# A nanobody against a bacterial cytochrome c domain

An asparagine set between two cysteines, in the motif that typically attaches heme in c-type cytochromes, is the most distinctive residue of this site. The target is a bacterial cytochrome c domain-containing protein, possibly just one domain of it, and the binder is a nanobody. All structures and shifts in binding described here are computed predictions, not measurements.

Target sequence: MYLFYESEEIFMKKLTMYALLATSSLLASHSALAAGDKDKGKQLFQICANCHGEKARGNSDTKAPQLAGQYDWYLITQLKNFKAGIRGSDPKDINGATMRPMAMTLADDQAIEDVVAYITSMKPVKH

Starting nanobody: QVQLVESGGGSAQPGGSLRLSCAVSGSKSNIQALGWFRQAPGKQRELVARIITVNEYTNYADSVKGRFTISRDNGWNTVYLQSNSLKPEDSAVYYCNVLRWDTRRLGYDAYWGQGTQVTVSS

The two are predicted to dock like this:
Amino acid sequence: MYLFYESEEIFMKKLTMYALLATSSLLASHSALAAGDKDKGKQLFQICANCHGEKARGNSDTKAPQLAGQYDWYLITQLKNFKAGIRGSDPKDINGATMRPMAMTLADDQAIEDVVAYITSMKPVKH
Amino acid sequence: QVQLVESGGGSAQPGGSLRLSCAVSGSKSNIQALGWFRQAPGKQRELVARIITVNEYTNYADSVKGRFTISRDNGWNTVYLQSNSLKPEDSAVYYCNVLRWDTRRLGYDAYWGQGTQVTVSS
């Protein structure tokens, strides 16, 4: 009789441990979309800089706006909209149609988070 | 101009592998990025993998991370996509893509191959 107590208690503790590990694994999966990594963002930004400038301050010759100083949530939304074709699909939107292929070079949402973290770490200028 | 020719597509079983190749010829100065896109019927073309030439930084779609690897030869004459652990949802036409910076126009020229079909049986 007392051996069944210990066995059931040990079994329940093992089940509780497995349940906690399972929930932790699911939470860890959700946290796989981490906050933006500025160092990875800087590397991704290399192809953006030709149009937006190395400090993301824009360039009127390329018609690329300043991004430094912009809200991170706005930049994320716009990059997602370009990727999805919500922006930059209408041929009358010449500048958006130029930008959409560049947004599509960001392979996933983590790449978007990373490049935006880098952009927002840079200081804007007044013009 | 840049010319791109893909090869290595075909049929695979689930869990199988294919190695895609993209031969890159023509004017290779100012190539800033090379990559692989794919398009399944009824879907938008999506980036699969990309390598930036100046720093060799790679990025991958979440759906292929850990299974696919982009690489190149020493001269950037060929770009590869090693596609392992293939799944039916990987079935698509795969396109090689190059972004070349045009210093006179101040813009990117995008170059595309004709595509190679990958079909993974369900």

Residues are numbered sequentially along each chain, without an antibody numbering scheme. The asparagine is the target's Asn50, and the site around it is mostly helical. Each mutant adds one change to the running best, which at first is the starting nanobody.

## Around the target's Met102, Gln46 and Pro101

What does L99M do in the binder's CDR3? Predicted affinity falls sharply, and the starting design stays the running best. Leu99 rests against the target's Met102, whereas the mutant cannot be placed on the target with confidence. Methionine is also hydrophobic, so the shorter, branched shape of leucine may be what suits this spot.

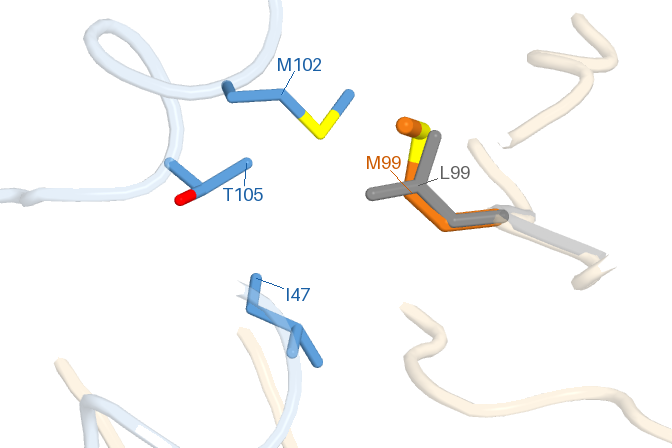
L99M, with the mutant laid onto the earlier pose, shows the old side chain in gray, the new one in orange and the target's Ile47, Met102 and Thr105 in blue. Only one of the repeated predictions is pictured each time, with dashes for its possible hydrogen bonds; the text follows the consensus of the predictions, so the two can differ.

How does V54A, in CDR2, fare? Predicted affinity is much higher, and this mutant becomes the running best. Valine and alanine both lie against the target's Gln46, so the contact itself does not explain the gain. Perhaps a lone methyl group lets the loop settle against the helix with less crowding.

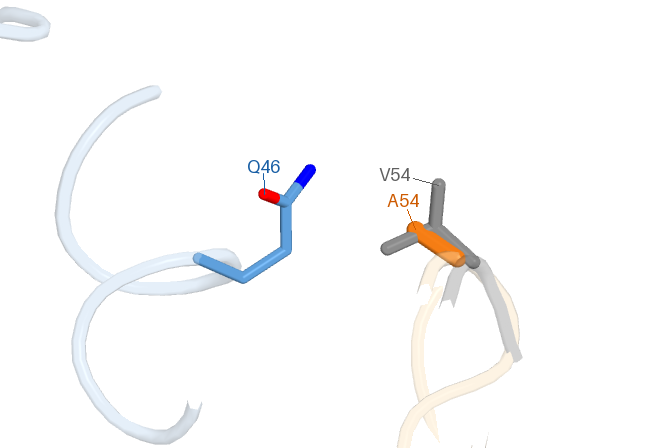
V54A is shown beside the target's Gln46.

What follows from A110E in CDR3? Predicted affinity rises, and the change is kept. Ala110 has no lasting contact with the target, but the longer glutamate reaches its Pro101. Elsewhere, the binder's Phe37 meets the target's Met104, and the binder's Asn55 gains a hydrogen bond to the target's Gln43. No salt bridge appears, so the benefit may come from reach and closer seating more than from charge.

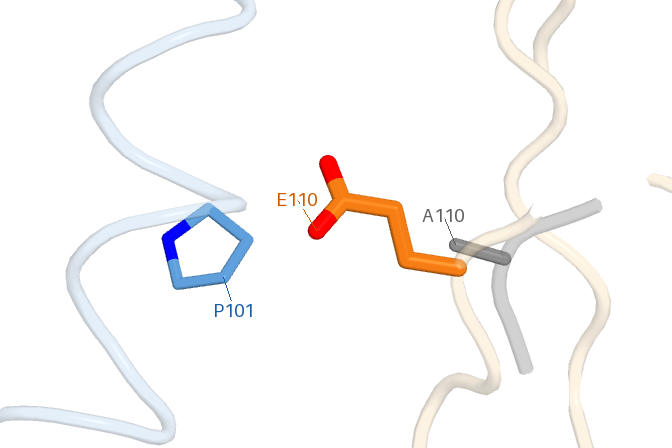
A110E is shown with the target's Pro101.

What happens with A54S in CDR2? Predicted affinity is about the same, and the running best keeps alanine. Serine only grazes the target's Gln46, the binder's Ile52 loses its own contact with that residue, and the new bond from the binder's Asn55 to the target's Gln43 disappears. These contacts seem dispensable, and small size may matter more here than polarity.

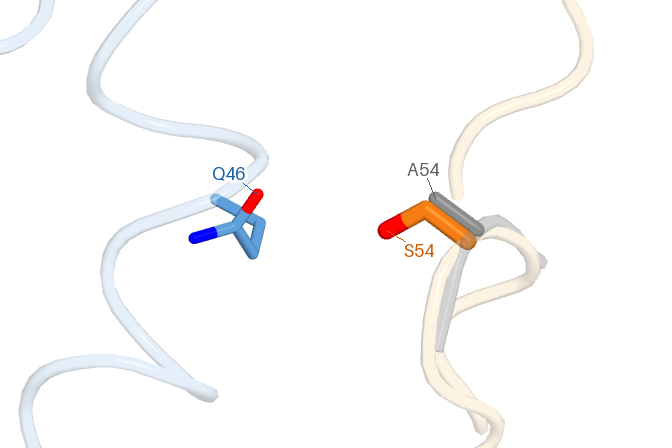
A54S is shown next to the target's Gln46.

## The target's Ile47 and its surroundings

How does the design respond to Y108D in CDR3? Predicted affinity falls a long way, and the change is dropped. The binder's Tyr108 lies against the target's Ile47 and Met102 while hydrogen bonding to the Ile47 backbone and to Asn50. Aspartate holds no stable contact, and the nanobody docks differently. A short, charged side chain probably cannot replace a ring that covers nonpolar surface and carries a hydroxyl to polar partners.

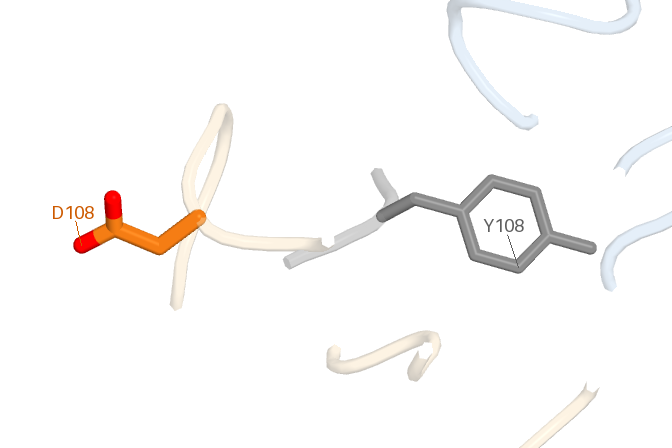
Y108D is shown with the old binder laid onto the new pose, with no target residue near enough to draw.

What is the effect of R50Y, at the start of CDR2? Predicted affinity is higher, so Tyr50 joins Ala54 and Glu110 in the running best. Like the arginine, the tyrosine leans on the target's Thr105, and the binder's Ala33 now touches the target's Ile47. A neutral ring plausibly suits this largely nonpolar area better than a positive charge with no salt-bridge partner.

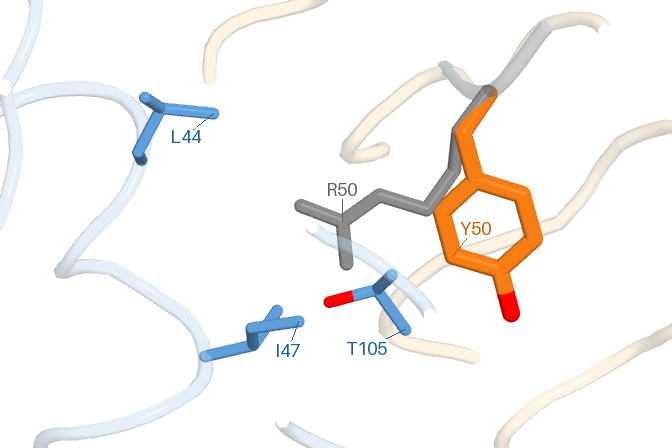
R50Y is shown among the target's Leu44, Ile47 and Thr105.

Where does Y57H, also in CDR2, leave the design? Predicted affinity is much lower, and the tyrosine stays. Both rings lie across the target's Lys40, Gln43 and Leu44, and histidine even adds a hydrogen bond to Gln43. However, the binder's Ala33 leaves the target's Ile47, and the binder's Gln44 loses a hydrogen bond to the backbone of the target's Lys83. The smaller, more polar ring may alter how the whole nanobody sits.

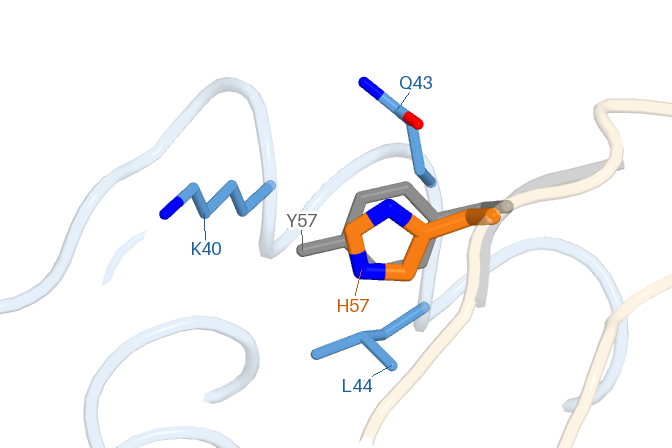
Y57H is shown with the target's Lys40, Gln43 and Leu44.

How does A54S behave now that the binder carries Tyr50? Again predicted affinity hardly moves, and alanine remains. As before, serine makes only glancing contact with the target's Gln46, and the binder's Ile52 no longer reaches that residue. The hydroxyl appears to be tolerated without adding anything.

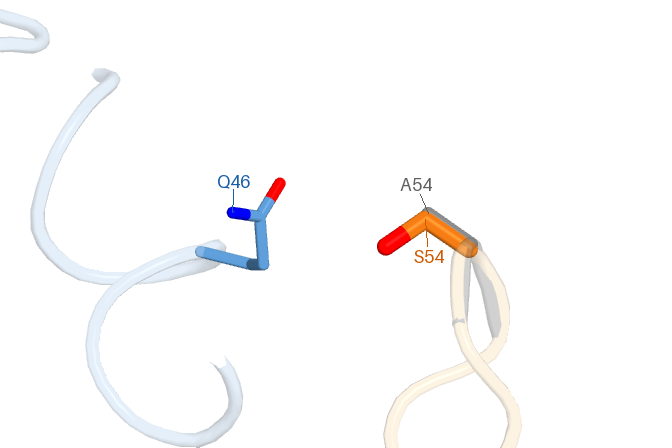
A54S, in the Tyr50 design, is shown beside the target's Gln46.

What comes of A33V in CDR1? There is a large fall in predicted affinity, and the running best stands. Valine touches the target's Ile47 just as alanine does, but the binder's Ile52 comes away from the target's Leu44, and the binder's Gln44 loses its bond to the target's Lys83 backbone. The extra methyl groups may act as a wedge where there is room only for a small residue.

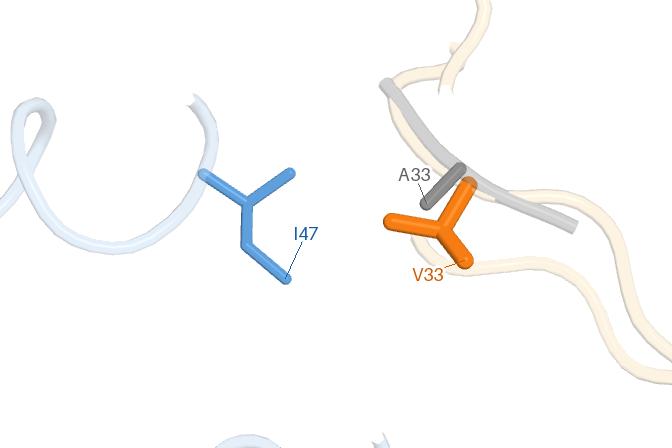
A33V is shown against the target's Ile47.

## CDR3 and the neighboring loops

What does R100K do in the binder's CDR3? Predicted affinity is essentially unchanged, and arginine is retained. Neither side chain has a persistent contact with the target, and the positive charge is preserved, which fits the neutral result.

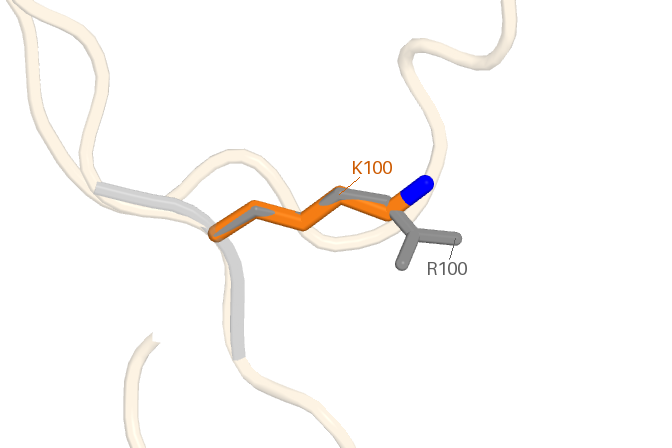
R100K is shown on the binder, with no target residue within drawing range.

How does L106D, further along CDR3, turn out? Predicted affinity falls steeply, and the change is discarded. The binder's Leu106 only brushes the target's Asp61 and Thr62, yet the mutant yields no reliable docked structure. So light a contact does not explain the loss. Repulsion from the target's Asp61 or a disturbed CDR3 shape are possible causes.

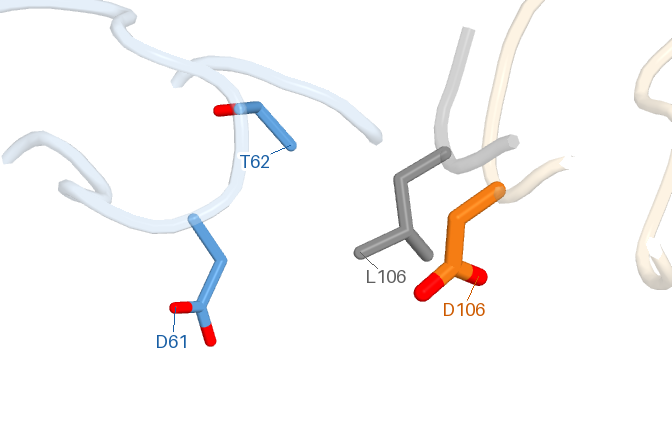
L106D, with the mutant laid onto the earlier pose, is shown near the target's Asp61 and Thr62.

What happens when CDR2 takes I52D? Predicted affinity is lower, so isoleucine stays. The binder's Ile52 nestles against the target's Leu44, Gln46 and Ile47, and aspartate keeps only the Gln46 contact. The hydrogen bond from the binder's Gln32 to the target's Asn50 also goes. A carboxylate is probably a poor partner for the hydrophobic side chains on this helix.

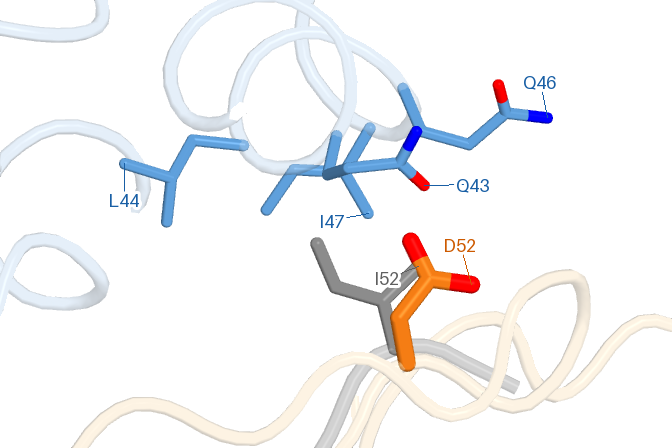
I52D is shown with the target's Gln43, Leu44, Gln46 and Ile47.

What about Y108E in CDR3? Predicted affinity is far lower, and the running best keeps Tyr108. The tyrosine's packing and hydrogen bonds around the target's Ile47, Asn50 and Met102 vanish, glutamate finds no lasting partner, and the binding pose changes. Extra length does not help relative to the aspartate result, suggesting that the ring, the absence of charge or both matter here.

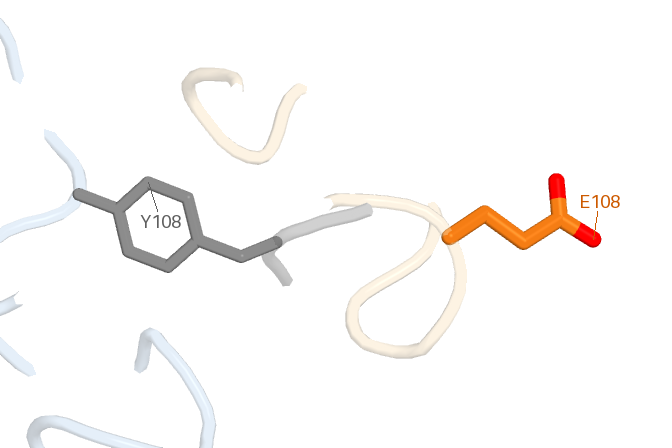
Y108E is shown with the old binder laid onto the new pose, and no target residue lies close enough to appear.

How does Q32Y fare in CDR1? Predicted affinity falls heavily, and the mutant is set aside. The binder's Gln32 hydrogen bonds to the target's Asn50, while the tyrosine version has no trustworthy placement on the target. A rigid ring may be too bulky where a flexible amide can pair with the asparagine.

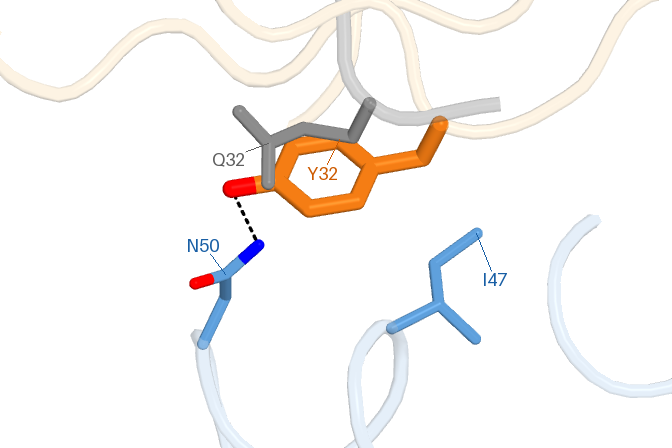
Q32Y is shown near the target's Ile47 and Asn50.

## CDR2 along the helix bearing the target's Gln43

What is the result of N55T? Predicted affinity falls, and asparagine is kept. The binder's Asn55 hydrogen bonds to the backbone of the target's Gln43. Threonine still bonds to Gln43, but no longer through the backbone, and the binder's Ala33 and Ala54 lose touch with the target's Ile47 and Gln46, respectively. The branched side chain may shift the loop away from its best fit.

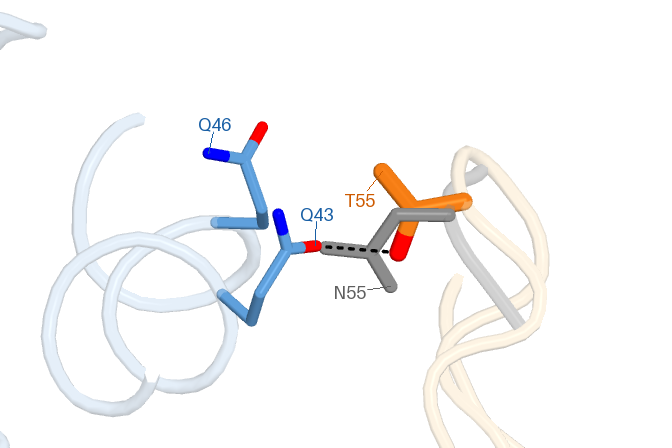
N55T is shown with the target's Gln43 and Gln46.

What does Y57W bring? Predicted affinity is far lower, leaving the running best as it is. Tryptophan covers the target's Lys40, Gln43 and Leu44, as tyrosine does. Yet the binder's Ala33 and Ala54 part from the target, and its Asn55 loses the bond to the target's Gln43 backbone. The larger ring may prop the neighboring residues off the helix.

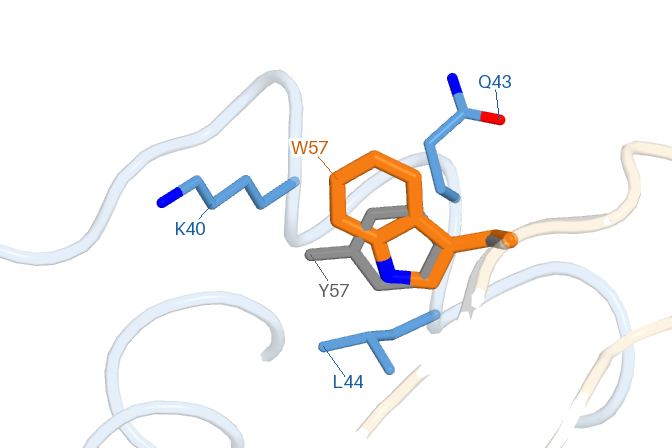
Y57W is shown over the target's Lys40, Gln43 and Leu44.

And how does Y57N compare? Predicted affinity falls sharply, and Tyr57 remains. Asparagine touches and hydrogen bonds to the target's Gln43 but gives up Lys40 and Leu44. The binder's Ala33 again leaves the target's Ile47, and the binder's Gln44 switches its backbone partner from the target's Lys83 to Ala84. With smaller and larger replacements all faring poorly, tyrosine's particular size and shape seem to set how the binder sits.

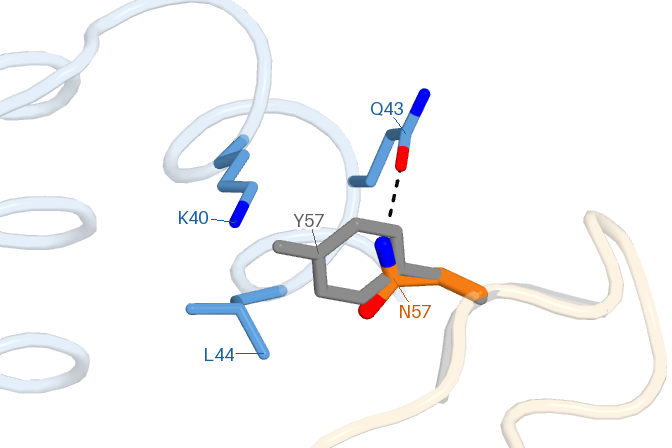
Y57N is shown beside the target's Lys40, Gln43 and Leu44.

## The interface as a whole

The best design overall carries V54A, A110E and R50Y. Its predicted affinity is much higher than that of the starting nanobody, and its interface is modelled with confidence.

Final nanobody: QVQLVESGGGSAQPGGSLRLSCAVSGSKSNIQALGWFRQAPGKQRELVAYIITANEYTNYADSVKGRFTISRDNGWNTVYLQSNSLKPEDSAVYYCNVLRWDTRRLGYDEYWGQGTQVTVSS

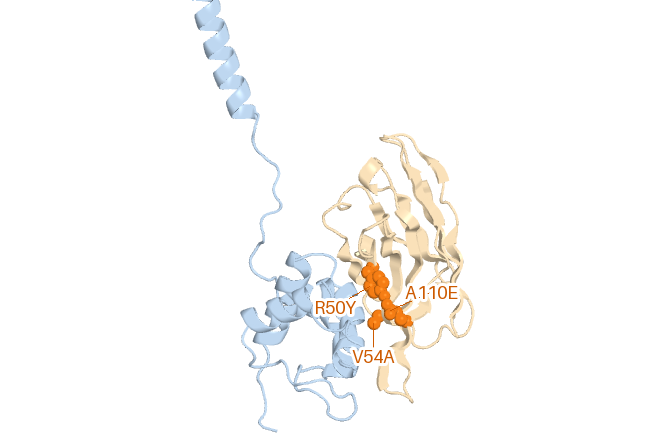
The final complex is shown with the target in pale blue, the binder in pale orange and the side chains that differ from the start as orange spheres.

The predictions favor a binder that covers the target's Leu44, Ile47 and Met102 with closely fitted, uncharged side chains: tyrosines at binder positions 57 and 108, isoleucine at 52 and leucine at 99. Around these, they favor the binder's Gln32 bonding to the target's Asn50, its Asn55 bonding to the target's Gln43 backbone, its Tyr50 against the target's Thr105 and its Glu110 reaching the target's Pro101. Binder positions 33 and 54 do best small, with alanine at 33 and alanine or serine at 54. The binder's Trp101, against the target's Asn50 and Cys51, and its Lys65, in a salt bridge with the target's Asp108, also contribute contacts but remain untested.

The predictions disfavor acidic residues at binder positions 52, 106 and 108, added bulk at 32, 33 and 54, methionine at 99, threonine at 55, and histidine, tryptophan or asparagine at 57. On this target, a substitute that keeps its local contacts or adds a hydrogen bond can still lower predicted affinity, apparently by unsettling the fit of its neighbors.